Substitutions in a nanobody designed against L-rhamnose mutarotase

The target, L-rhamnose mutarotase from Cytophagales: MQKFTLMLDLKNDPQLIEEYENIHKEIPAYIAKTIKDSGISKMEIFRFENRMVMLIEANDEFSFDEKSKMDSNDPKVVEWETKMAGFQQIIPGTKAGEKWVLAKQIFDL

The starting binder, a nanobody (VHH): QLQLVESGGGLVQAGGSMRLSCAASRNANFSSMGWHRQAPGKQRELVAKIKAEYTLFADSVKGRFTISRDNTKNTVYLQMNSLKVEDTAVYYCAAFNLDEDKKYWGQGTQVTVSS

Predicted structure:
Amino acid sequence: MQKFTLMLDLKNDPQLIEEYENIHKEIPAYIAKTIKDSGISKMEIFRFENRMVMLIEANDEFSFDEKSKMDSNDPKVVEWETKMAGFQQIIPGTKAGEKWVLAKQIFDL
Amino acid sequence: QLQLVESGGGLVQAGGSMRLSCAASRNANFSSMGWHRQAPGKQRELVAKIKAEYTLFADSVKGRFTISRDNTKNTVYLQMNSLKVEDTAVYYCAAFNLDEDKKYWGQGTQVTVSS
Repeated sequence: MQKFTLMLDLKNDPQLIEEYENIHKEIPAYIAKTIKDSGISKMEIFRFENRMVMLIEANDEFSFDEKSKMDSNDPKVVEWETKMAGFQQIIPGTKAGEKWVLAKQIFDL
Repeated sequence: QLQLVESGGGLVQAGGSMRLSCAASRNANFSSMGWHRQAPGKQRELVAKIKAEYTLFADSVKGRFTISRDNTKNTVYLQMNSLKVEDTAVYYCAAFNLDEDKKYWGQGTQVTVSS
């Protein structure tokens, strides 16, 4: 079992933030299925101001590279990610081609 | 005691075809099954994987290889067409057991493509 914490910002526009949250009340079933099929068993997104934190739990087979490859070859996922990009803002320091930044764990009690 | 048993390897001429099979020795909740290969002096690489409804192929084999799975027999098949000398390798079956959160490997089967 693997756990990851990722970060991404939203464009700091109250109407766009509200629309983003409304969309996530129920995401398309196809998108949810692709997430589960990749090996993710739990996904939660939290927001404070325009900053987001995503927590995921995944099986030991899960890899970000494999999911990225599967997603980029799936037109429905590409369309979804393009739509989501309209709400999102890349955090300064993010590597080219990435959106969600993997956070480093610095403490575990 | 769970074992993956490969069959179907051997010698084939370039341009030919070969089908590999891999069966699990007992039922298990496999989230994925697939094939890796290792040529002499190279690292083991993914060839093909089937997971839920989707398949993943190495770029070097796309369009030439196909993969299928029979869940009732816990068996995965690799159909290799238009074989090239560079496809020569030991081919390993792999399967991921979701309940154990664990990857299993077969013993490997040699595939040799002669020019």

The site combines a helical surface of the target, including D37, S38, E66, K69 and M70, with its loop residues M1, N59, D60 and E61. The nanobody meets the helices through CDR2 and the loops largely through CDR3, and all three CDRs reach target E61. Numbering is sequential along each chain and follows no antibody scheme. All structures and outcomes here are computed predictions, and none comes from an assay. Each variant is made from, and compared with, the best design so far, called the baseline.

The first substitution is D101→N in CDR3. Binder D101 hydrogen-bonds to the backbone of target M1 and D60 and rests against N59 and D60, despite sharing a negative charge with D60. The variant ranks worse, and the model cannot place it reliably. The amide removes the like-charge pairing, but a carboxylate may be the better partner for those backbone groups.

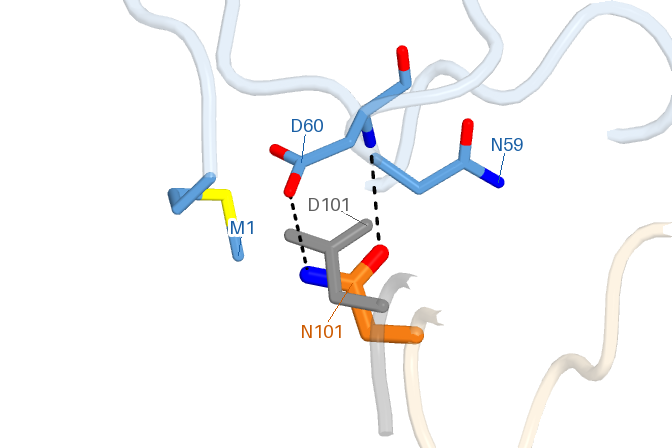
D101→N beside target M1, N59 and D60, with the old side chain in gray, the new one in orange and target residues in blue. These views use one predicted model apiece and draw its polar contacts as dashes; a bond that most other predictions lack is treated as absent in the text.

Next is K51→R in CDR2. The lysine lies against target S38 and E61, with a hydrogen bond to the backbone of the first and a salt bridge to the second. The substitution is predicted to weaken binding. No dependable complex emerges, but since the charge is unchanged, the broader arginine head may be what fits poorly.

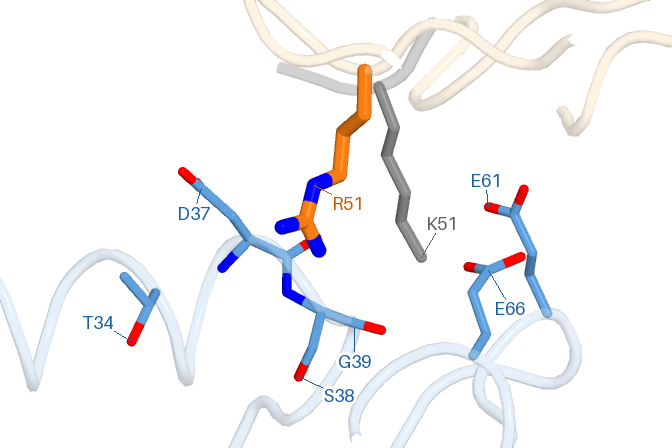
K51→R, overlaid on the baseline pose, near target S38, E61 and E66.

Y54→R replaces a CDR2 tyrosine that leans on target M70. This variant comes out ahead in the prediction and becomes the baseline. The arginine keeps the M70 contact, adds target T34, and forms salt bridges with D71 and D74. It probably does two jobs, with its hydrocarbon stem covering the methionine and its charged tip reaching acids that tyrosine left unpaired.

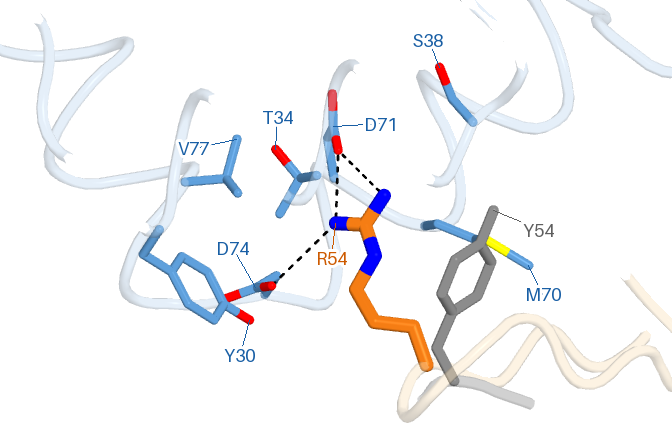
Y54→R among target T34, M70, D71 and D74.

L98→V shortens a CDR3 side chain that only grazes target N59. The ranking is essentially unchanged, so leucine stays. Valine makes the same marginal contact, which suggests that little depends on the extra carbon.

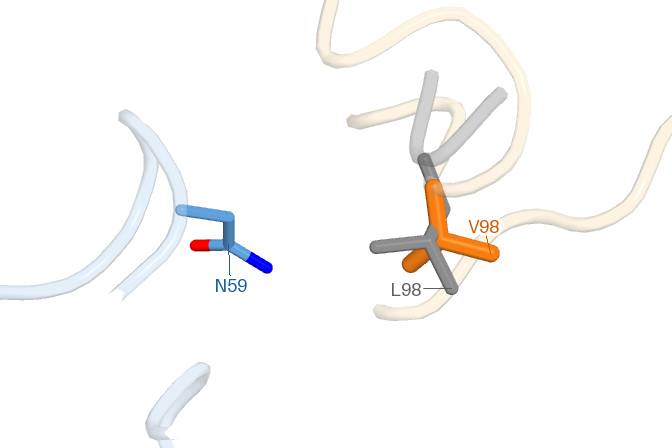
L98→V beside target N59.

In CDR1, S31→L replaces a serine that hydrogen-bonds to target E61. The variant comes out about level in silico and is not kept. Leucine lies against target D37 and E61, and binder S32 gains contact with E61. Binder K51 trades its salt bridge to target E61 for one to E66, adding a hydrogen bond to the E61 backbone. The gains and losses plausibly cancel.

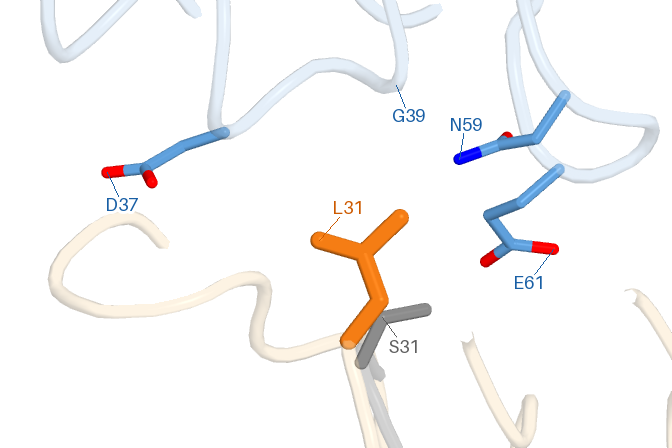
S31→L near target D37 and E61.

R54→K exchanges the arginine that touches target T34 and M70 and pairs with D71 and D74 for another positive residue. Predicted binding is about the same, and arginine remains. Lysine holds on to M70 and the D74 salt bridge but loses T34 and D71, while binder L56 slips off M70. A flexible positive side chain that reaches D74 seems to be enough.

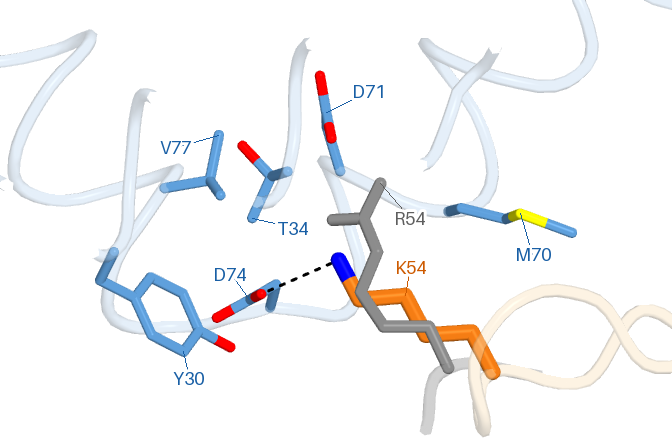
R54→K with target T34, M70, D71 and D74.

S32→H puts a ring in place of the other CDR1 serine that hydrogen-bonds to target E61. The variant is far less likely to bind, by the model, and has no trustworthy pose. With several binder residues converging on E61, there may be room here only for a small side chain.

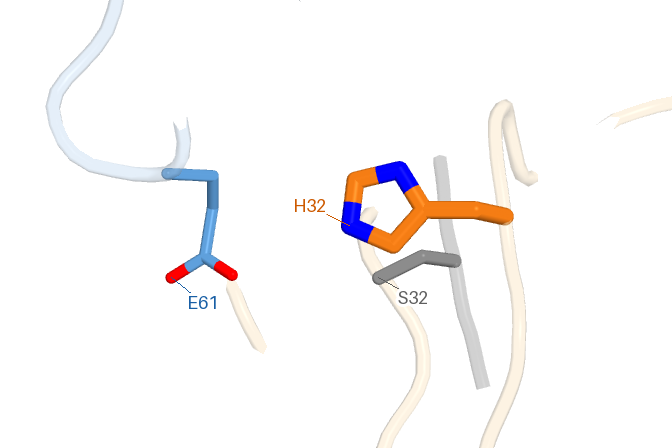
S32→H beside target E61.

The next variant combines A52→D with R54→Y. The alanine sits against target D37, while the arginine contacts T34 and M70 and pairs with D71 and D74. The pair ranks far worse, and its placement is uncertain. Restoring tyrosine undoes an earlier gain, and the new aspartate is likely to repel target D37, but the two contributions cannot be separated.

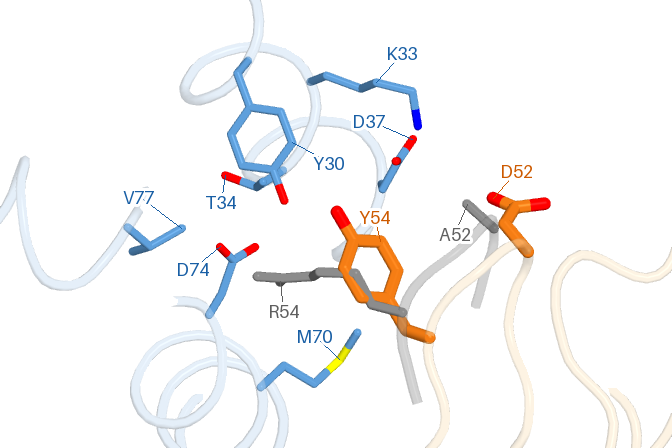
A52→D and R54→Y near target K33, D37, M70 and D74.

A52→Y, made alone, enlarges the same alanine next to target D37. It is predicted to strengthen binding and joins R54 in the baseline. Tyrosine still contacts just D37, and the changes appear around it. Binder K51 gains a salt bridge to target E66, and binder E53 gains one to target K33, although it also approaches the like-charged D37. Binder L56 loses contact with E66. The ring may settle CDR2 into a position with better charge pairing overall.

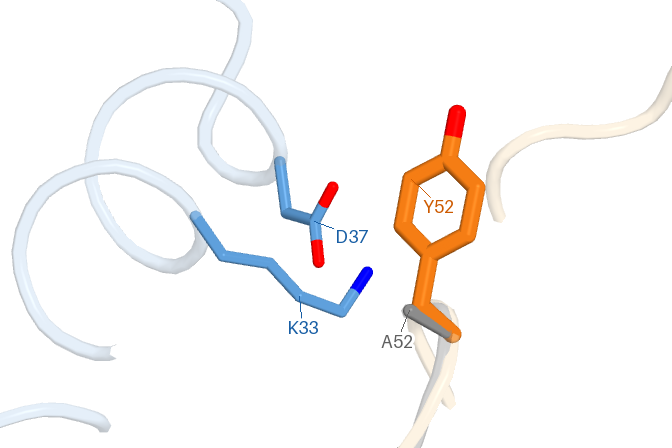
A52→Y beside target K33 and D37.

K51→I and Y52→R now come together. The lysine touches target S38, E61 and M70, hydrogen-bonds to the S38 backbone and pairs with E61 and E66, while the tyrosine rests on D37. The variant underperforms in silico. Isoleucine retains only M70, and arginine touches D37 without forming a salt bridge. Binder L56 takes over from K49 in packing against target E66. This variant alone cannot show which substitution is responsible.

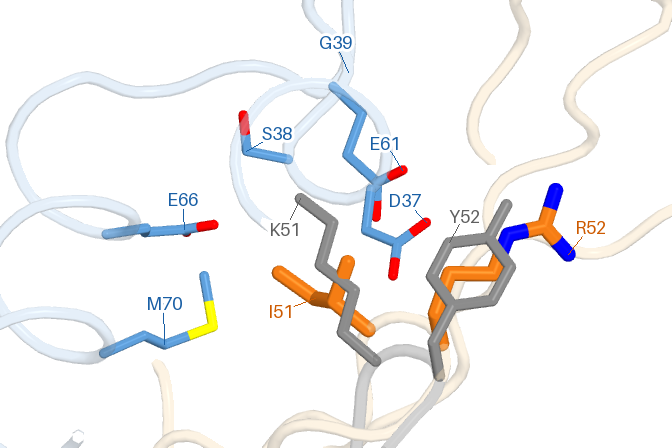
K51→I and Y52→R among target D37, S38, E61, E66 and M70.

K51→I on its own replaces that same lysine, with its links to target S38, E61, E66 and M70, and leaves Y52 in place. It ranks about level with the baseline, which keeps its lysine. Isoleucine again touches only M70, with the same shifts at binder K49 and L56. Perhaps the lysine's polar bonds barely repay the cost of taking its charge out of water. The comparison also points to Y52→R as the harmful change in the previous pair, at least alongside I51.

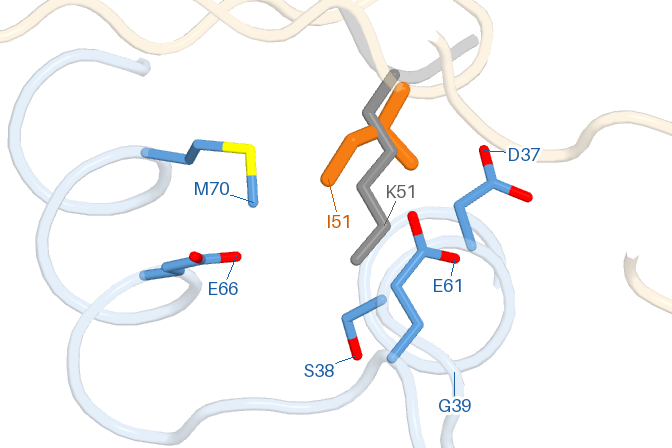
K51→I near target S38, E61, E66 and M70.

Y52→H with L56→N alters the tyrosine on target D37 and a CDR2 leucine that lies across target K69 and M70. The variant falls far behind in the prediction, with no reliable arrangement of the two chains. A smaller ring at 52 and a polar group at 56 could each reduce nonpolar packing, though neither is tested alone.

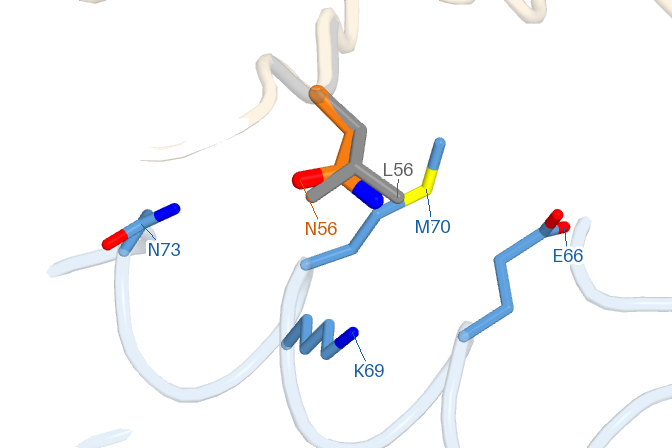
L56→N, overlaid on the baseline pose, with target E66, K69, M70 and N73.

D101→R reverses the charge of the aspartate that lies against target N59 and D60 and hydrogen-bonds to the M1 and D60 backbone. The substitution is predicted to weaken binding. Arginine makes no lasting contact with the target, even with acidic D60 nearby. As with asparagine, the likely lesson is that fitting the backbone matters more here than relieving repulsion.

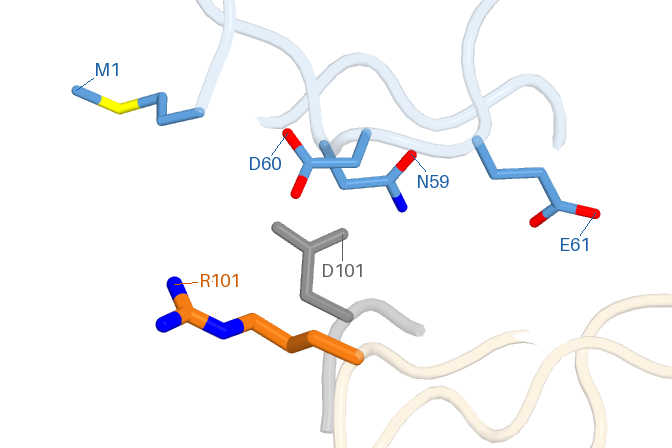
D101→R near target M1, N59, D60 and E61.

R54→W places a large aromatic group where arginine touches target T34 and M70 and pairs with D71 and D74. The variant ranks worse. Tryptophan contacts only M70, while binder K51 loses target M70 and binder L56 loses target K69. Like the original tyrosine, it covers the methionine but offers the acids no charge, which probably explains the decline.

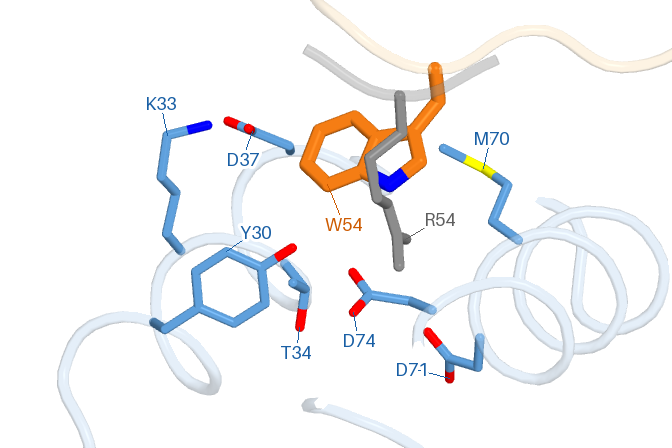
R54→W among target T34, M70, D71 and D74.

S32→H is next paired with T55→V in CDR2. The serine hydrogen-bonds to target E61, and the threonine merely brushes M70. The variant underperforms by a wide margin in silico and cannot be positioned with confidence. Histidine at 32 caused a similar drop by itself, so it is the likely cause, and little can be learned about valine.

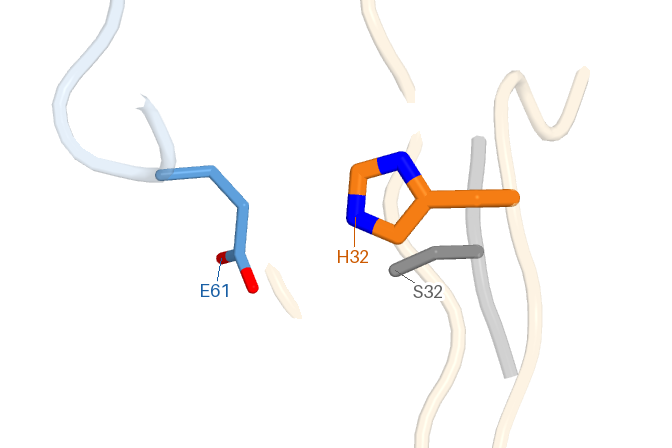
S32→H in the double variant, beside target E61.

Two CDR3 substitutions follow, L98→I and K103→R. The leucine skims target N59, and the lysine has no consistent partner on the target. The variant is more likely to bind, by the model, and both substitutions enter the baseline. Isoleucine still only skims N59, and arginine just reaches target E61. Such faint contacts do not explain the gain, and neither substitution can be credited alone.

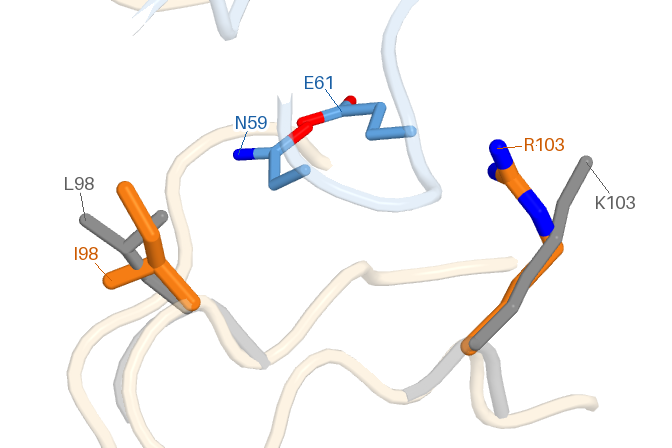
L98→I and K103→R with target N59 and E61.

K51→N with R54→K changes two basic residues of CDR2. The first engages target S38, E61, E66 and M70, and the second T34, M70, D71 and D74. The variant comes out behind in the prediction. Asparagine touches M70 and hydrogen-bonds to the backbone of target D37, while the new lysine keeps M70 and the D74 salt bridge. Binder L56 replaces K49 in packing against target E66, and binder F96 picks up target N59. Losing the charge at 51 and shortening 54 were each tolerated earlier, so either asparagine suits the position poorly or the losses add up.

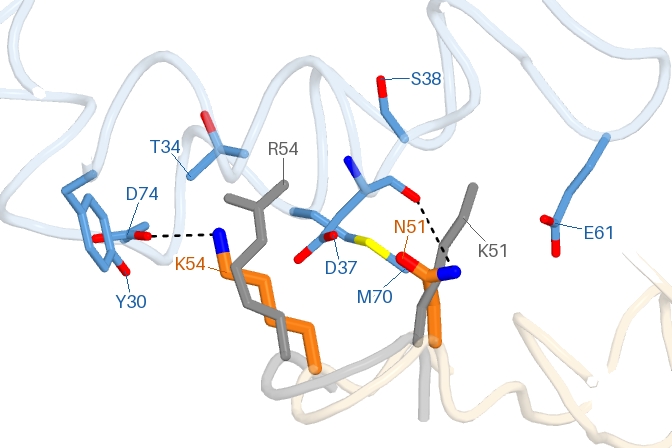
K51→N and R54→K near target D37, S38, E61, M70 and D74.

D101→Y puts an aromatic ring in place of the aspartate bonded to the backbone of target M1 and D60. It is predicted to weaken binding greatly. Tyrosine touches only target N59, and the backbone hydrogen bonds are gone. Binder F96 also loses target D60, though binder L56 gains E66. The ring seems too bulky to sit where the short carboxylate does.

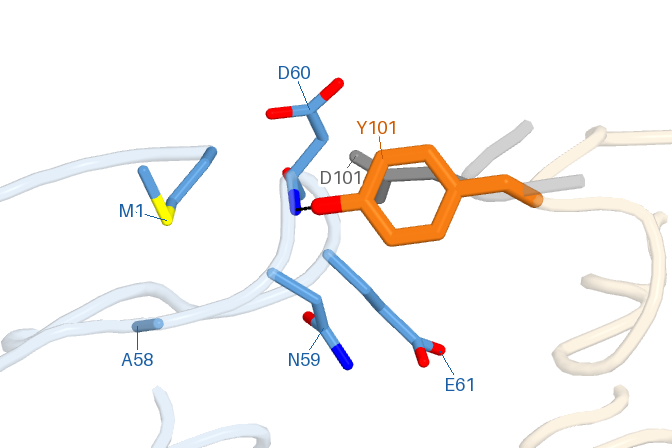
D101→Y beside target M1, N59, D60 and E61.

R54→N with L56→F replaces the arginine paired with target D71 and D74 and the leucine on target K69 and M70. The variant ranks far worse. Asparagine touches only M70, and phenylalanine lies against target E66 and K69. Binder T55 gains a backbone hydrogen bond to K69 and binder F96 gains target N59, but binder K49 stops packing against E66. The salt bridges from binder K51 to target E61 and from binder E53 to target K33 also disappear. Lost charge at 54 and added bulk at 56 may both disturb CDR2.

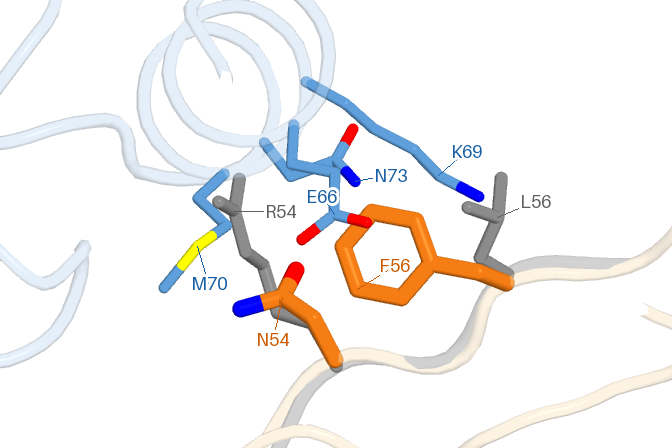
R54→N and L56→F, with the baseline binder overlaid on the new pose, near target E66, K69, M70 and N73.

The best design overall carries A52→Y, Y54→R, L98→I and K103→R. It ranks far better than the starting nanobody, and its interface is predicted with confidence.

Its sequence: QLQLVESGGGLVQAGGSMRLSCAASRNANFSSMGWHRQAPGKQRELVAKIKYERTLFADSVKGRFTISRDNTKNTVYLQMNSLKVEDTAVYYCAAFNIDEDKRYWGQGTQVTVSS

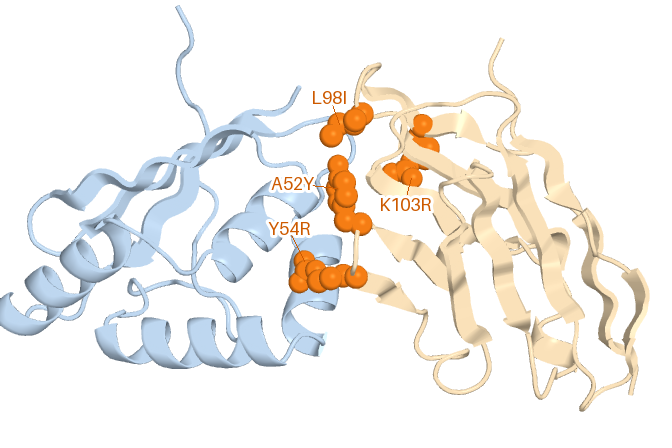
The final complex, with the target in pale blue, the binder in pale orange and the side chains that differ from the start as orange spheres.

Against this largely acidic site, the predictions favor positive charge in specific places. Binder position 54 does best with a long basic side chain, arginine or lysine, that crosses target M70 and reaches D74, and aromatic residues there do less well. Position 52 favors tyrosine against target D37, even over arginine. Binder K49 and K51 pair with target E61 and E66, although 51 accepts isoleucine and fares worse with arginine. Binder L56 and F96 supply nonpolar contact, but neither is tested alone. At the edge of the interface, positions 31 and 98 tolerate the nonpolar replacements tried, and I98 with R103 is favored as a pair.

The predictions also favor keeping two short hydrogen-bonding residues of the binder, S32 against target E61 and D101 against the backbone of target M1 and D60. They argue against histidine at 32, against removing the positive charge at 54, and against replacing D101 simply because it sits beside another acid.